Side-chain changes in a minibinder against a GmrSD domain protein

The site on this target, a GmrSD restriction endonucleases C-terminal domain-containing protein from Actinomycetes, mixes exposed nonpolar side chains with arginines, serines and glutamines. A binder has to cover the greasy surface while compensating polar groups for the water they lose.

Target sequence: MNVDDGHNGCDTRNDILRRDLIDIVLKPGTRGCVVLSGTLHDPYTDKTLGFTRGAATSSSVQIDHVVALSDAWQKGAQQLTPQQRVDFANDPRNLQATDGPTNQKKRDGDAATWLPPNRAYRCTYASRQIAVKTAYHLWVTSAERDALARILGTCSAQP

Starting minibinder, 81 residues: MSLDEAFRIAKARLRKIRKELEEKFPGISFEFFEKMLFKKLWLMPAPTDDQLTEEDIEKALKKVLEIAERYKEDGDDSDFI

A model of the two together, with the target as the first chain:
Amino acid sequence: MNVDDGHNGCDTRNDILRRDLIDIVLKPGTRGCVVLSGTLHDPYTDKTLGFTRGAATSSSVQIDHVVALSDAWQKGAQQLTPQQRVDFANDPRNLQATDGPTNQKKRDGDAATWLPPNRAYRCTYASRQIAVKTAYHLWVTSAERDALARILGTCSAQP
Amino acid sequence: MSLDEAFRIAKARLRKIRKELEEKFPGISFEFFEKMLFKKLWLMPAPTDDQLTEEDIEKALKKVLEIAERYKEDGDDSDFI
């Protein structure tokens, strides 16, 4: 079951779509859960794309795990309880709507191997990586730590 | 078996039918199938990483295919994460 713990009875994907899209249209008869369409201002790429729910179109917007599940598995998540694994997979702090091709290029990369192409978002991305890894007691490699520290050093320069 | 070993086995089985999946489900990339598969194995109720079984692999594969079928038939993208 992919229902998140937002206590609204909606699935996690649609919770994130409602959070991350603007000008959304909700599907009637779904208690305000299901997003039919909207516009994504994708922070990973700084591009704008339209979302339309449908068998040929829904996958154009995917929900990225900011700290990828495979990365987490190698870095402490094997110690999580089954409930903590459910929490990690559905935690809104670790979820971001982005375009499908960008999500595919990221794969399971950590901050040393992949960063959003939108440089203006990198400070926020690094902060999210650290917040999630701290919350779930996950570690980083030395290369990962160095990459995150470099980016965080630029955060005071953000507007 | 560990999640890593279970994923390797399950992925190999999925790859054997890759062409059929791409033909039947053009709205879903094969790479996205692999992401869904990893997530389903991640969510299997195992107290340790050595508890996954052949049955768990088959359940994860079946669930991924069921998600793809619902998406194709009904546009149900609720499990696309």
């Amino acid at each position: 079951m992919n229902v998140d713990d937002g206590h609204n009875g909606c699935d996690t994907r649609n919770d994130i779509l409602r959070r991350d899209l603007i000008d959304i249209v909700l599907k009637p008869g779904t208690r305000g859960c299901v997003v039919l369409s909207g516009t994504l201002h994708d922070p990973y790429t700084d591009k704008t794309l339209g979302f339309t729910r449908g068998a040929a179109t829904s996958s154009s917007v995917q929900i990225d795990h900011v700290v990828a599940l495979s990365d987490a598995w190698q870095k402490g998540a094997q110690q999580l309880t089954p409930q903590q694994r459910v929490d990690f997979a559905n935690d809104p702090r670790n979820l971001q709507a982005t375009d499908g091709p960008t999500n595919q290029k990221k794969r399971d990369g950590d901050a040393a191997t992949w960063l959003p192409p939108n440089r203006a978002y990198r400070c926020t991305y690094a902060s999210r990586q650290i917040a999630v890894k701290t919350a779930y007691h996950l570690w980083v490699t030395s290369a990962e730590r160095d990459a995150l520290a470099r980016i965080l050093g630029t955060c005071s320069a953000q507007p | 078996m560990s999640l890593d070993e279970a994923f390797r086995i399950a992925k190999a089985r999925l790859r054997k039918i890759r062409k059929e999946l791409e033909e039947k489900f053009p709205g879903i990339s094969f790479e996205f199938f692999e992401k869904m598969l990893f997530k389903k194995l991640w969510l299997m109720p195992a107290p340790t990483d050595d508890q996954l079984t052949e049955e768990d692999i088959e359940k994860a594969l079946k669930k991924v295919l069921e998600i793809a079928e619902r998406y194709k038939e009904d546009g149900d993208d609720s499990d696309f994460i």

All structures and binding outcomes here are computed, not measured. Each round alters the best design so far, the parent sequence, and only improvements carry forward.

Round 1. Following K35T/K39I, predicted binding is essentially unaltered. Binder Ile39 rests against target Leu69 as the lysine did, suggesting that either hydrocarbon chain serves. Binder position 35 only grazes the target before and after.

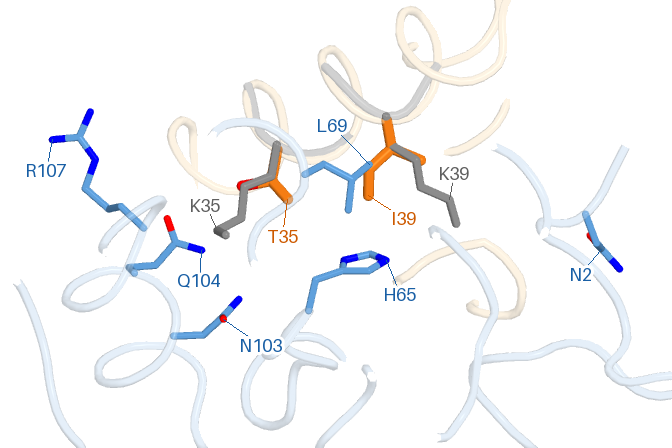
K35T/K39I with target Leu69, Gln104 and Arg107; old side chains are gray, new ones orange and target residues blue. Here and below, any dashes link polar atoms that lie close in one sampled model; the text follows the consensus of the predictions, so the two can differ.

Round 2. Against the parent sequence, D77E/D79A likely loses on predicted binding. Binder Glu77 keeps the salt bridges to target Arg13 and Arg53 but loses its backbone hydrogen bond to Arg13. Binder position 79 has no stable contact either way, so the longer acid may be displacing the loop.

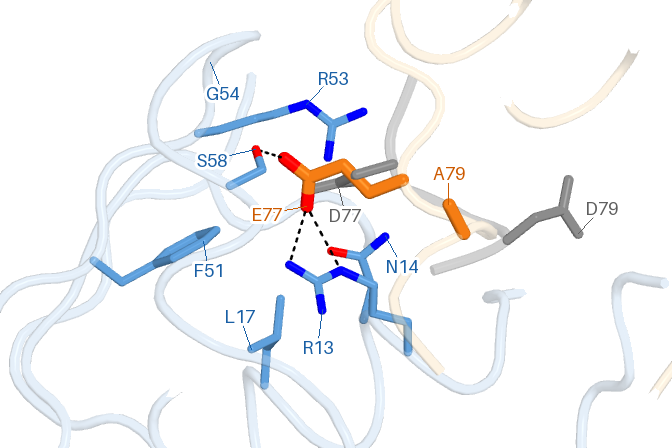
D77E/D79A with target Arg13, Arg53 and Ser58.

Round 3. With S29P/F80L, the parent sequence is predicted to be outperformed, and both changes carry forward. Binder Pro29 trades a hydrogen bond to target Gln104 for packing. Binder Leu80 keeps its backbone bond to target Arg13 but sheds the ring's contacts, while binder Phe38 reaches target Trp73. Neither change can be credited alone.

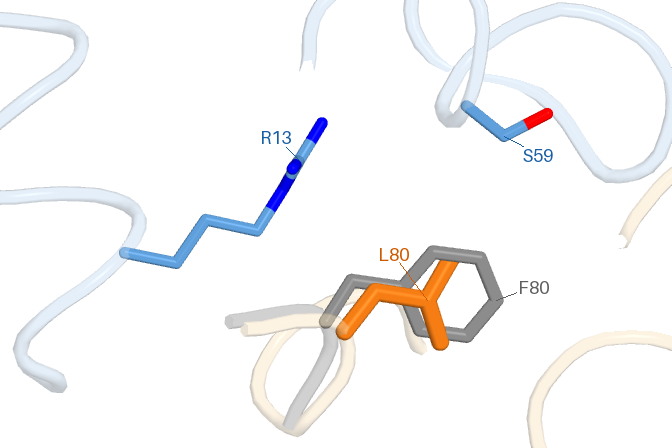
F80L with target Arg13 and Ser59.

Round 4. For this binder, P29L is binding-neutral in the model. Leucine lies against target Gln104 as proline does, so proline's rigid ring seems dispensable in this loop.

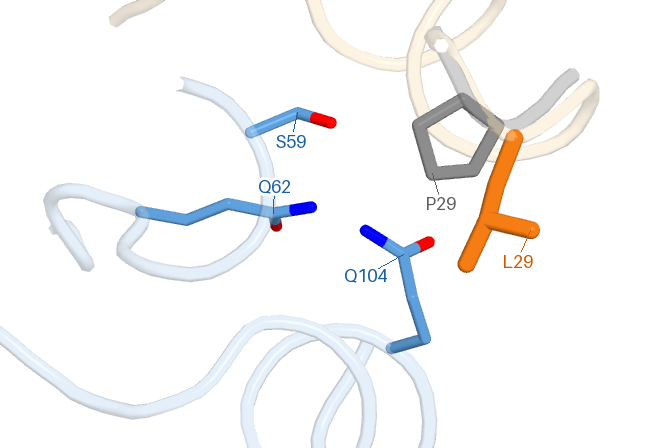
P29L with target Ser59, Gln62 and Gln104.

Round 5. Computed affinity following G75D/L80W turns out lower. Binder Asp75 and Trp80 touch target Arg53 and Arg13, respectively, but lose their backbone hydrogen bonds to them. Binder Asp77 also ends up near the like charge of target Asp11. The added bulk may distort the binder's tail.

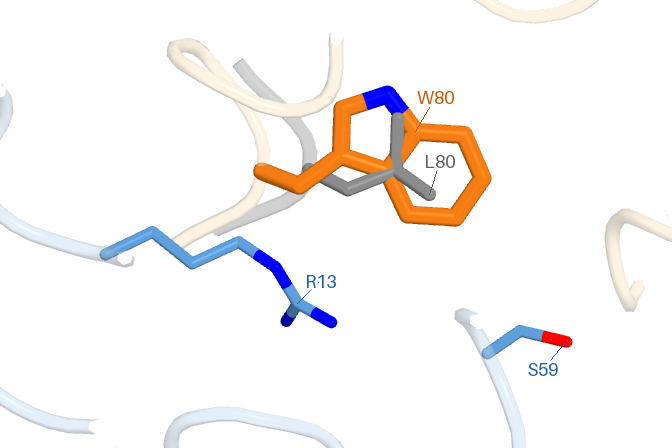
L80W with target Arg13 and Ser59.

Round 6. In a word, the prediction for F32L/L43F is neutral. Binder Leu32 keeps the contact with target Gln62. Binder Phe43 extends beyond target Val86 to Asp4 and Ala89, but contacts lost elsewhere may offset the wider coverage.

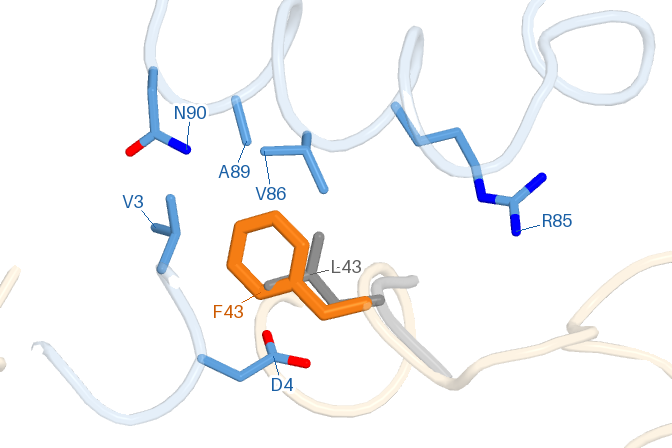
L43F with target Asp4, Val86 and Ala89.

Round 7. Following L3I/K35Q, modelled binding is reduced. Binder Ile3 still meets target Trp73. Binder Lys35 lies along target Arg107 and bonds to its backbone, whereas glutamine turns to target Asn103 and Gln104. Either this switch or isoleucine's branching in the first helix could be responsible.

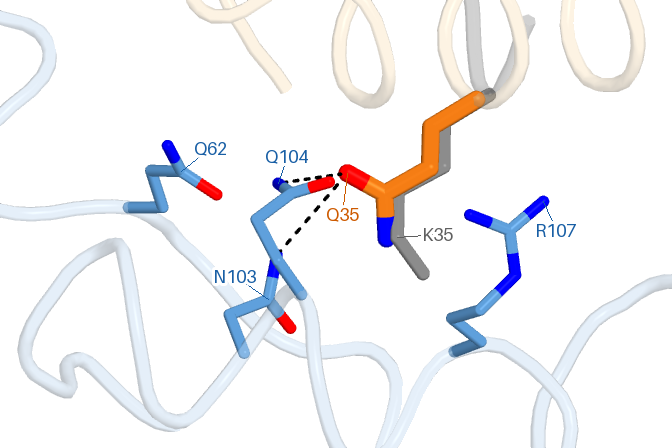
K35Q with target Asn103, Gln104 and Arg107.

Round 8. Against the parent sequence, K35H/F38K is expected to lose on binding. Binder Lys38 gains a salt bridge to target Asp108 but abandons phenylalanine's contacts with target Leu69 and Trp73, and binder His35 lets go of target Arg107. The ion pair probably cannot repay the lost nonpolar burial.

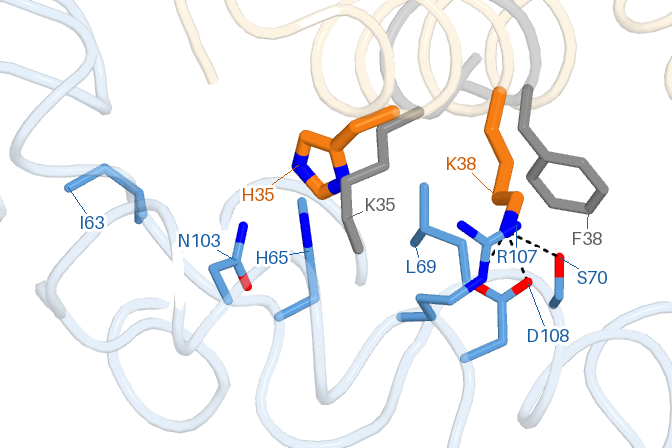
K35H/F38K with target Leu69, Arg107 and Asp108.

Round 9. With L43E, the parent sequence is predicted to be matched as a binder. Glutamate preserves leucine's contact with target Val86 and adds a hydrogen bond to target Asn90, suggesting a spot exposed enough to tolerate charge.

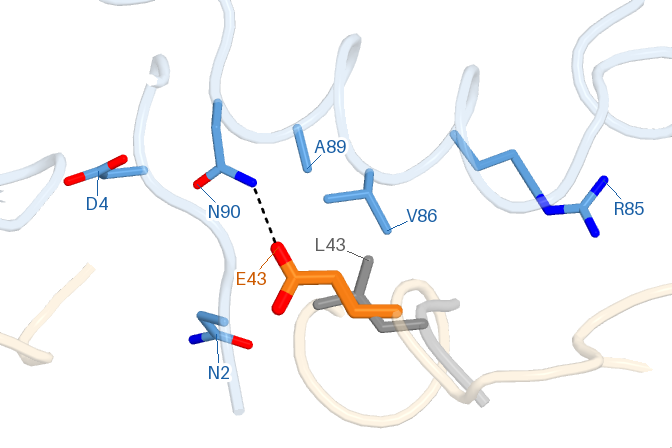
L43E with target Val86 and Asn90.

Round 10. For this binder, E34D/L80E hinders predicted binding. Binder position 34 stays out of steady contact, while Glu80 disengages, losing the backbone bond to target Arg13. Another acid may unsettle an already acidic tail, though aspartate could also weaken the second helix.

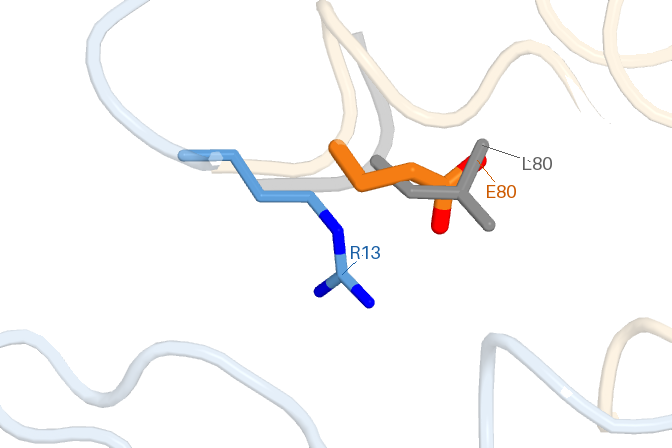
L80E with target Arg13.

Round 11. Modelled affinity following F32D/W42D turns out far lower. In the parent sequence, Phe32 touches target Gln62, and Trp42 nestles among target Leu69, Trp73, Ala77, Arg85 and Phe88. The variant cannot be placed reliably, so its contacts are unknown, but a carboxylate in that largely nonpolar pocket is plausibly very costly.

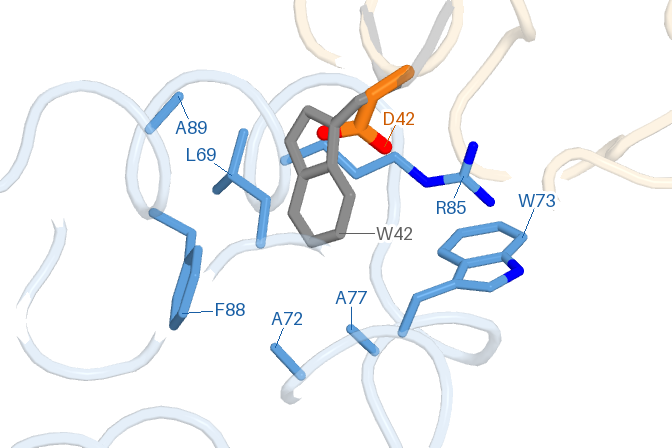
W42D laid onto the parent's pose, with target Leu69, Trp73 and Phe88.

Round 12. The one-word prediction for K39I/D49N is neutral. Binder Ile39 again keeps the contact with target Leu69. Binder Asn49 bonds to the backbone of target Gln78, which aspartate only brushes, without net benefit.

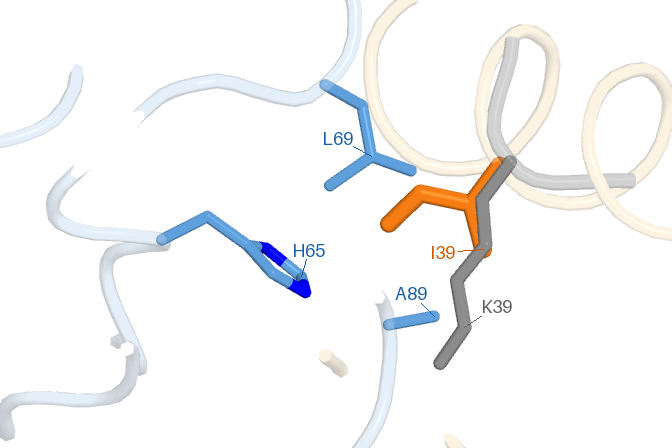
K39I with target His65, Leu69 and Ala89.

Round 13. Following K35Y/S78Y, predicted binding is sharply reduced. Binder Tyr35 stays against target Arg107 without lysine's hydrogen bond, and binder Tyr78 reaches beyond target Asp11 to Val34. Rounds 9 and 12 lose that same bond with no net penalty, so the contacts do not explain so large a drop.

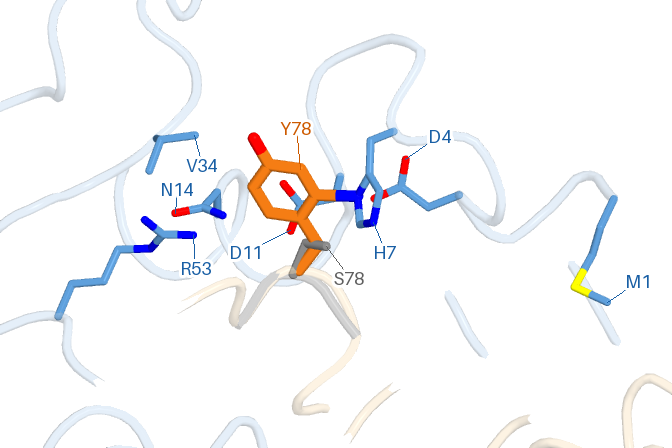
S78Y with target Asp11 and Val34.

Round 14. Against the parent sequence, W42F likely wins on computed binding, and it is kept. Phenylalanine touches the same pocket residues as tryptophan. A hydrogen bond to the backbone of target Arg85 gives way to one from the binder's own backbone, and binder Leu43 now also meets that arginine. The smaller ring may seat more comfortably.

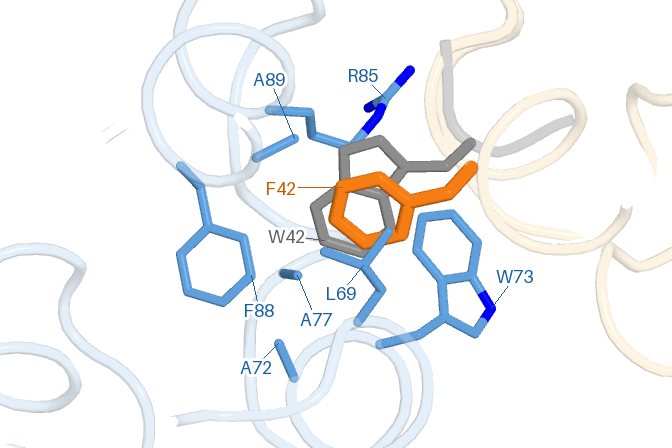
W42F with target Leu69, Trp73, Arg85 and Phe88.

Round 15. If L3P/D4L goes ahead, the parent sequence is expected to remain the better binder. Binder Pro3 still touches target Trp73, but binder Leu4 cannot reproduce aspartate's hydrogen bond to target Gln74. That loss may matter, as may proline's constraint on the start of the helix.

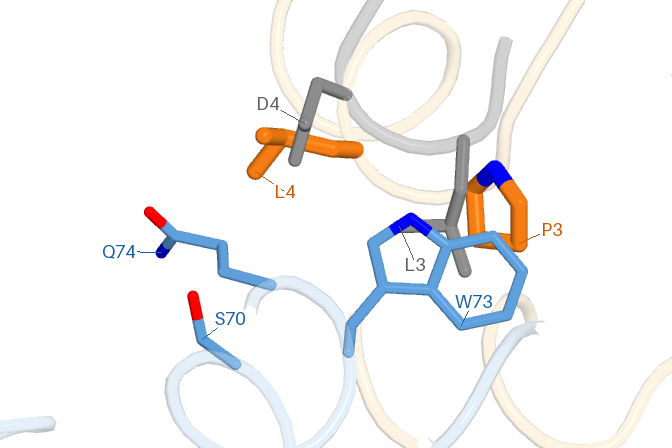
L3P/D4L with target Ser70, Trp73 and Gln74.

Round 16. For this binder, K39Y/L43Y greatly hinders modelled binding. Binder Tyr39 adds a hydrogen bond to target Asn90. Binder Tyr43 leaves target Val86 for the pocket, while binder Phe42 loses target Leu69 and Ala77. The new rings appear to crowd out a well-seated anchor.

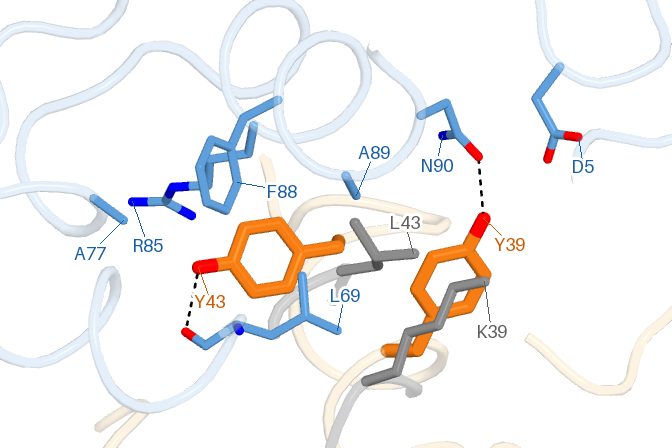
K39Y/L43Y with target Leu69, Phe88 and Asn90.

Round 17. Predicted affinity following L3T/D49H turns out lower. Binder Thr3 retains the contact with target Trp73, and binder His49 loses only a marginal one with target Gln78. These contacts explain little, though threonine offers the indole less nonpolar surface than leucine.

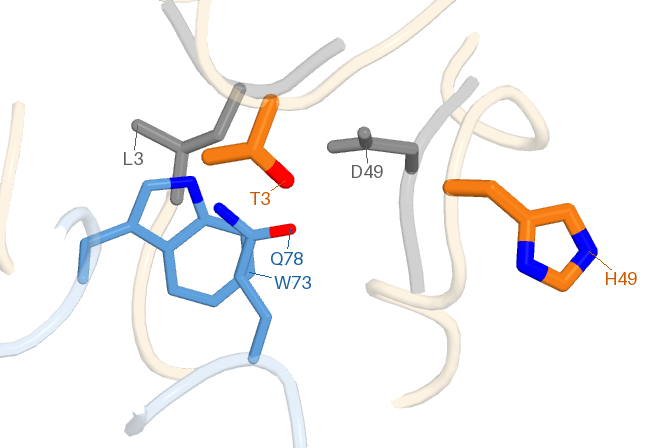
L3T/D49H with target Trp73 and Gln78.

Round 18. Summed up in a word, F32L/Y71F is computed to be neutral. Binder Leu32 again meets target Gln62. In the binder's third helix, Phe71 still covers target Gly54, Ala55 and Ser58 but lacks tyrosine's bonds to their backbone, suggesting that the hydroxyl adds little.

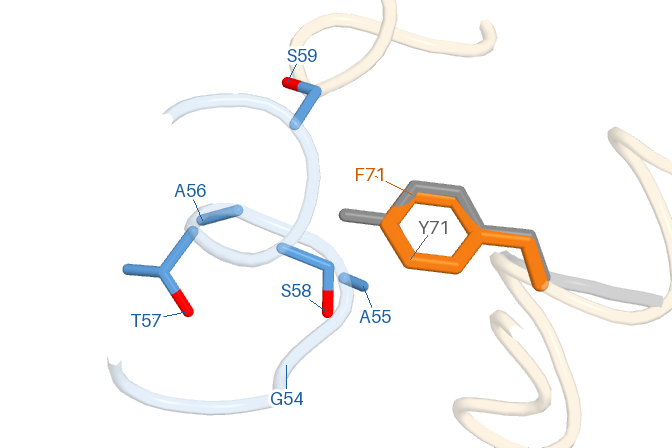
Y71F with target Gly54, Ala55 and Ser58.

Round 19. Following E31S/Y71V, predicted binding is enhanced, and both changes are kept. Binder Ser31 hydrogen-bonds to target Gln104, which glutamate scarcely reaches. Binder Val71 touches only target Ala55, while binder Phe38 and Pro47 settle against target Trp73. The gain could come from the new bond, from reseating around a smaller side chain, or both.

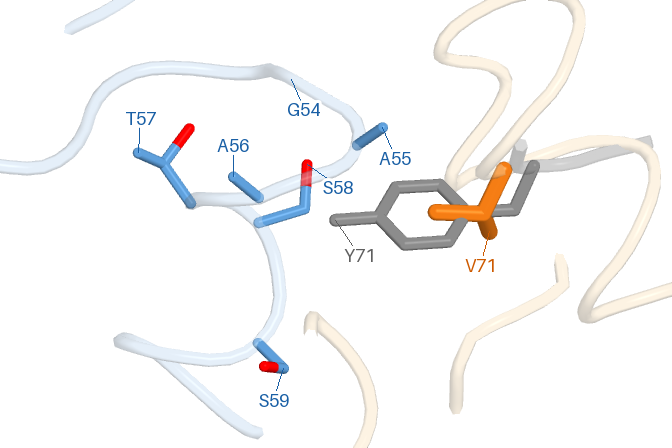
Y71V with target Gly54, Ala55 and Ser58.

The best design overall carries S29P/E31S/W42F/Y71V/F80L. Its interface is confidently modelled, and it is predicted to bind far better than the starting design.

Final sequence: MSLDEAFRIAKARLRKIRKELEEKFPGIPFSFFEKMLFKKLFLMPAPTDDQLTEEDIEKALKKVLEIAERVKEDGDDSDLI

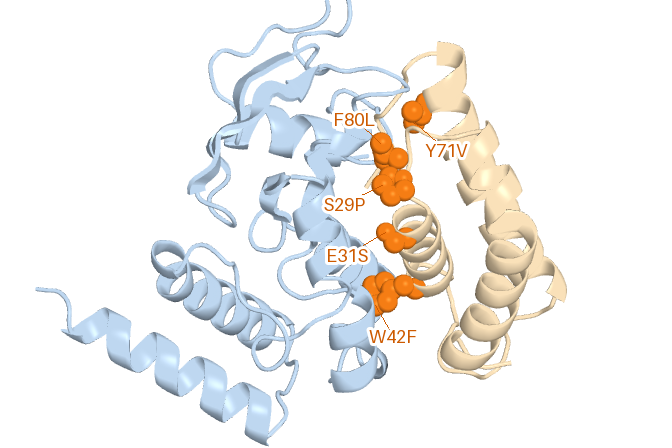
The final complex, with the target pale blue, the binder pale orange and side chains that differ from the start as orange spheres.

The predictions favor a nonpolar face over target Leu69, Trp73 and Phe88, built from binder Leu3, Phe38 and Phe42. Phenylalanine over tryptophan at 42 is the only gain traced to a single change. They also favor a binder tail with Gly75, Asp77 and Leu80, offering backbone hydrogen bonds and a short acid to target Arg13 and Arg53. Binder Asp4, Ser31 and Lys35 supply polar links to target Gln74, Gln104 and Arg107, although their individual worth is unresolved.

On the binder, leucine appears acceptable at 29 and 32, isoleucine at 39 and glutamate at 43, and position 71 needs no hydroxyl. Judging from paired changes, the predictions disfavor charge at 38, 42 or 80, replacing Leu3, added bulk in the tail, and tyrosines that crowd the pocket around Phe42.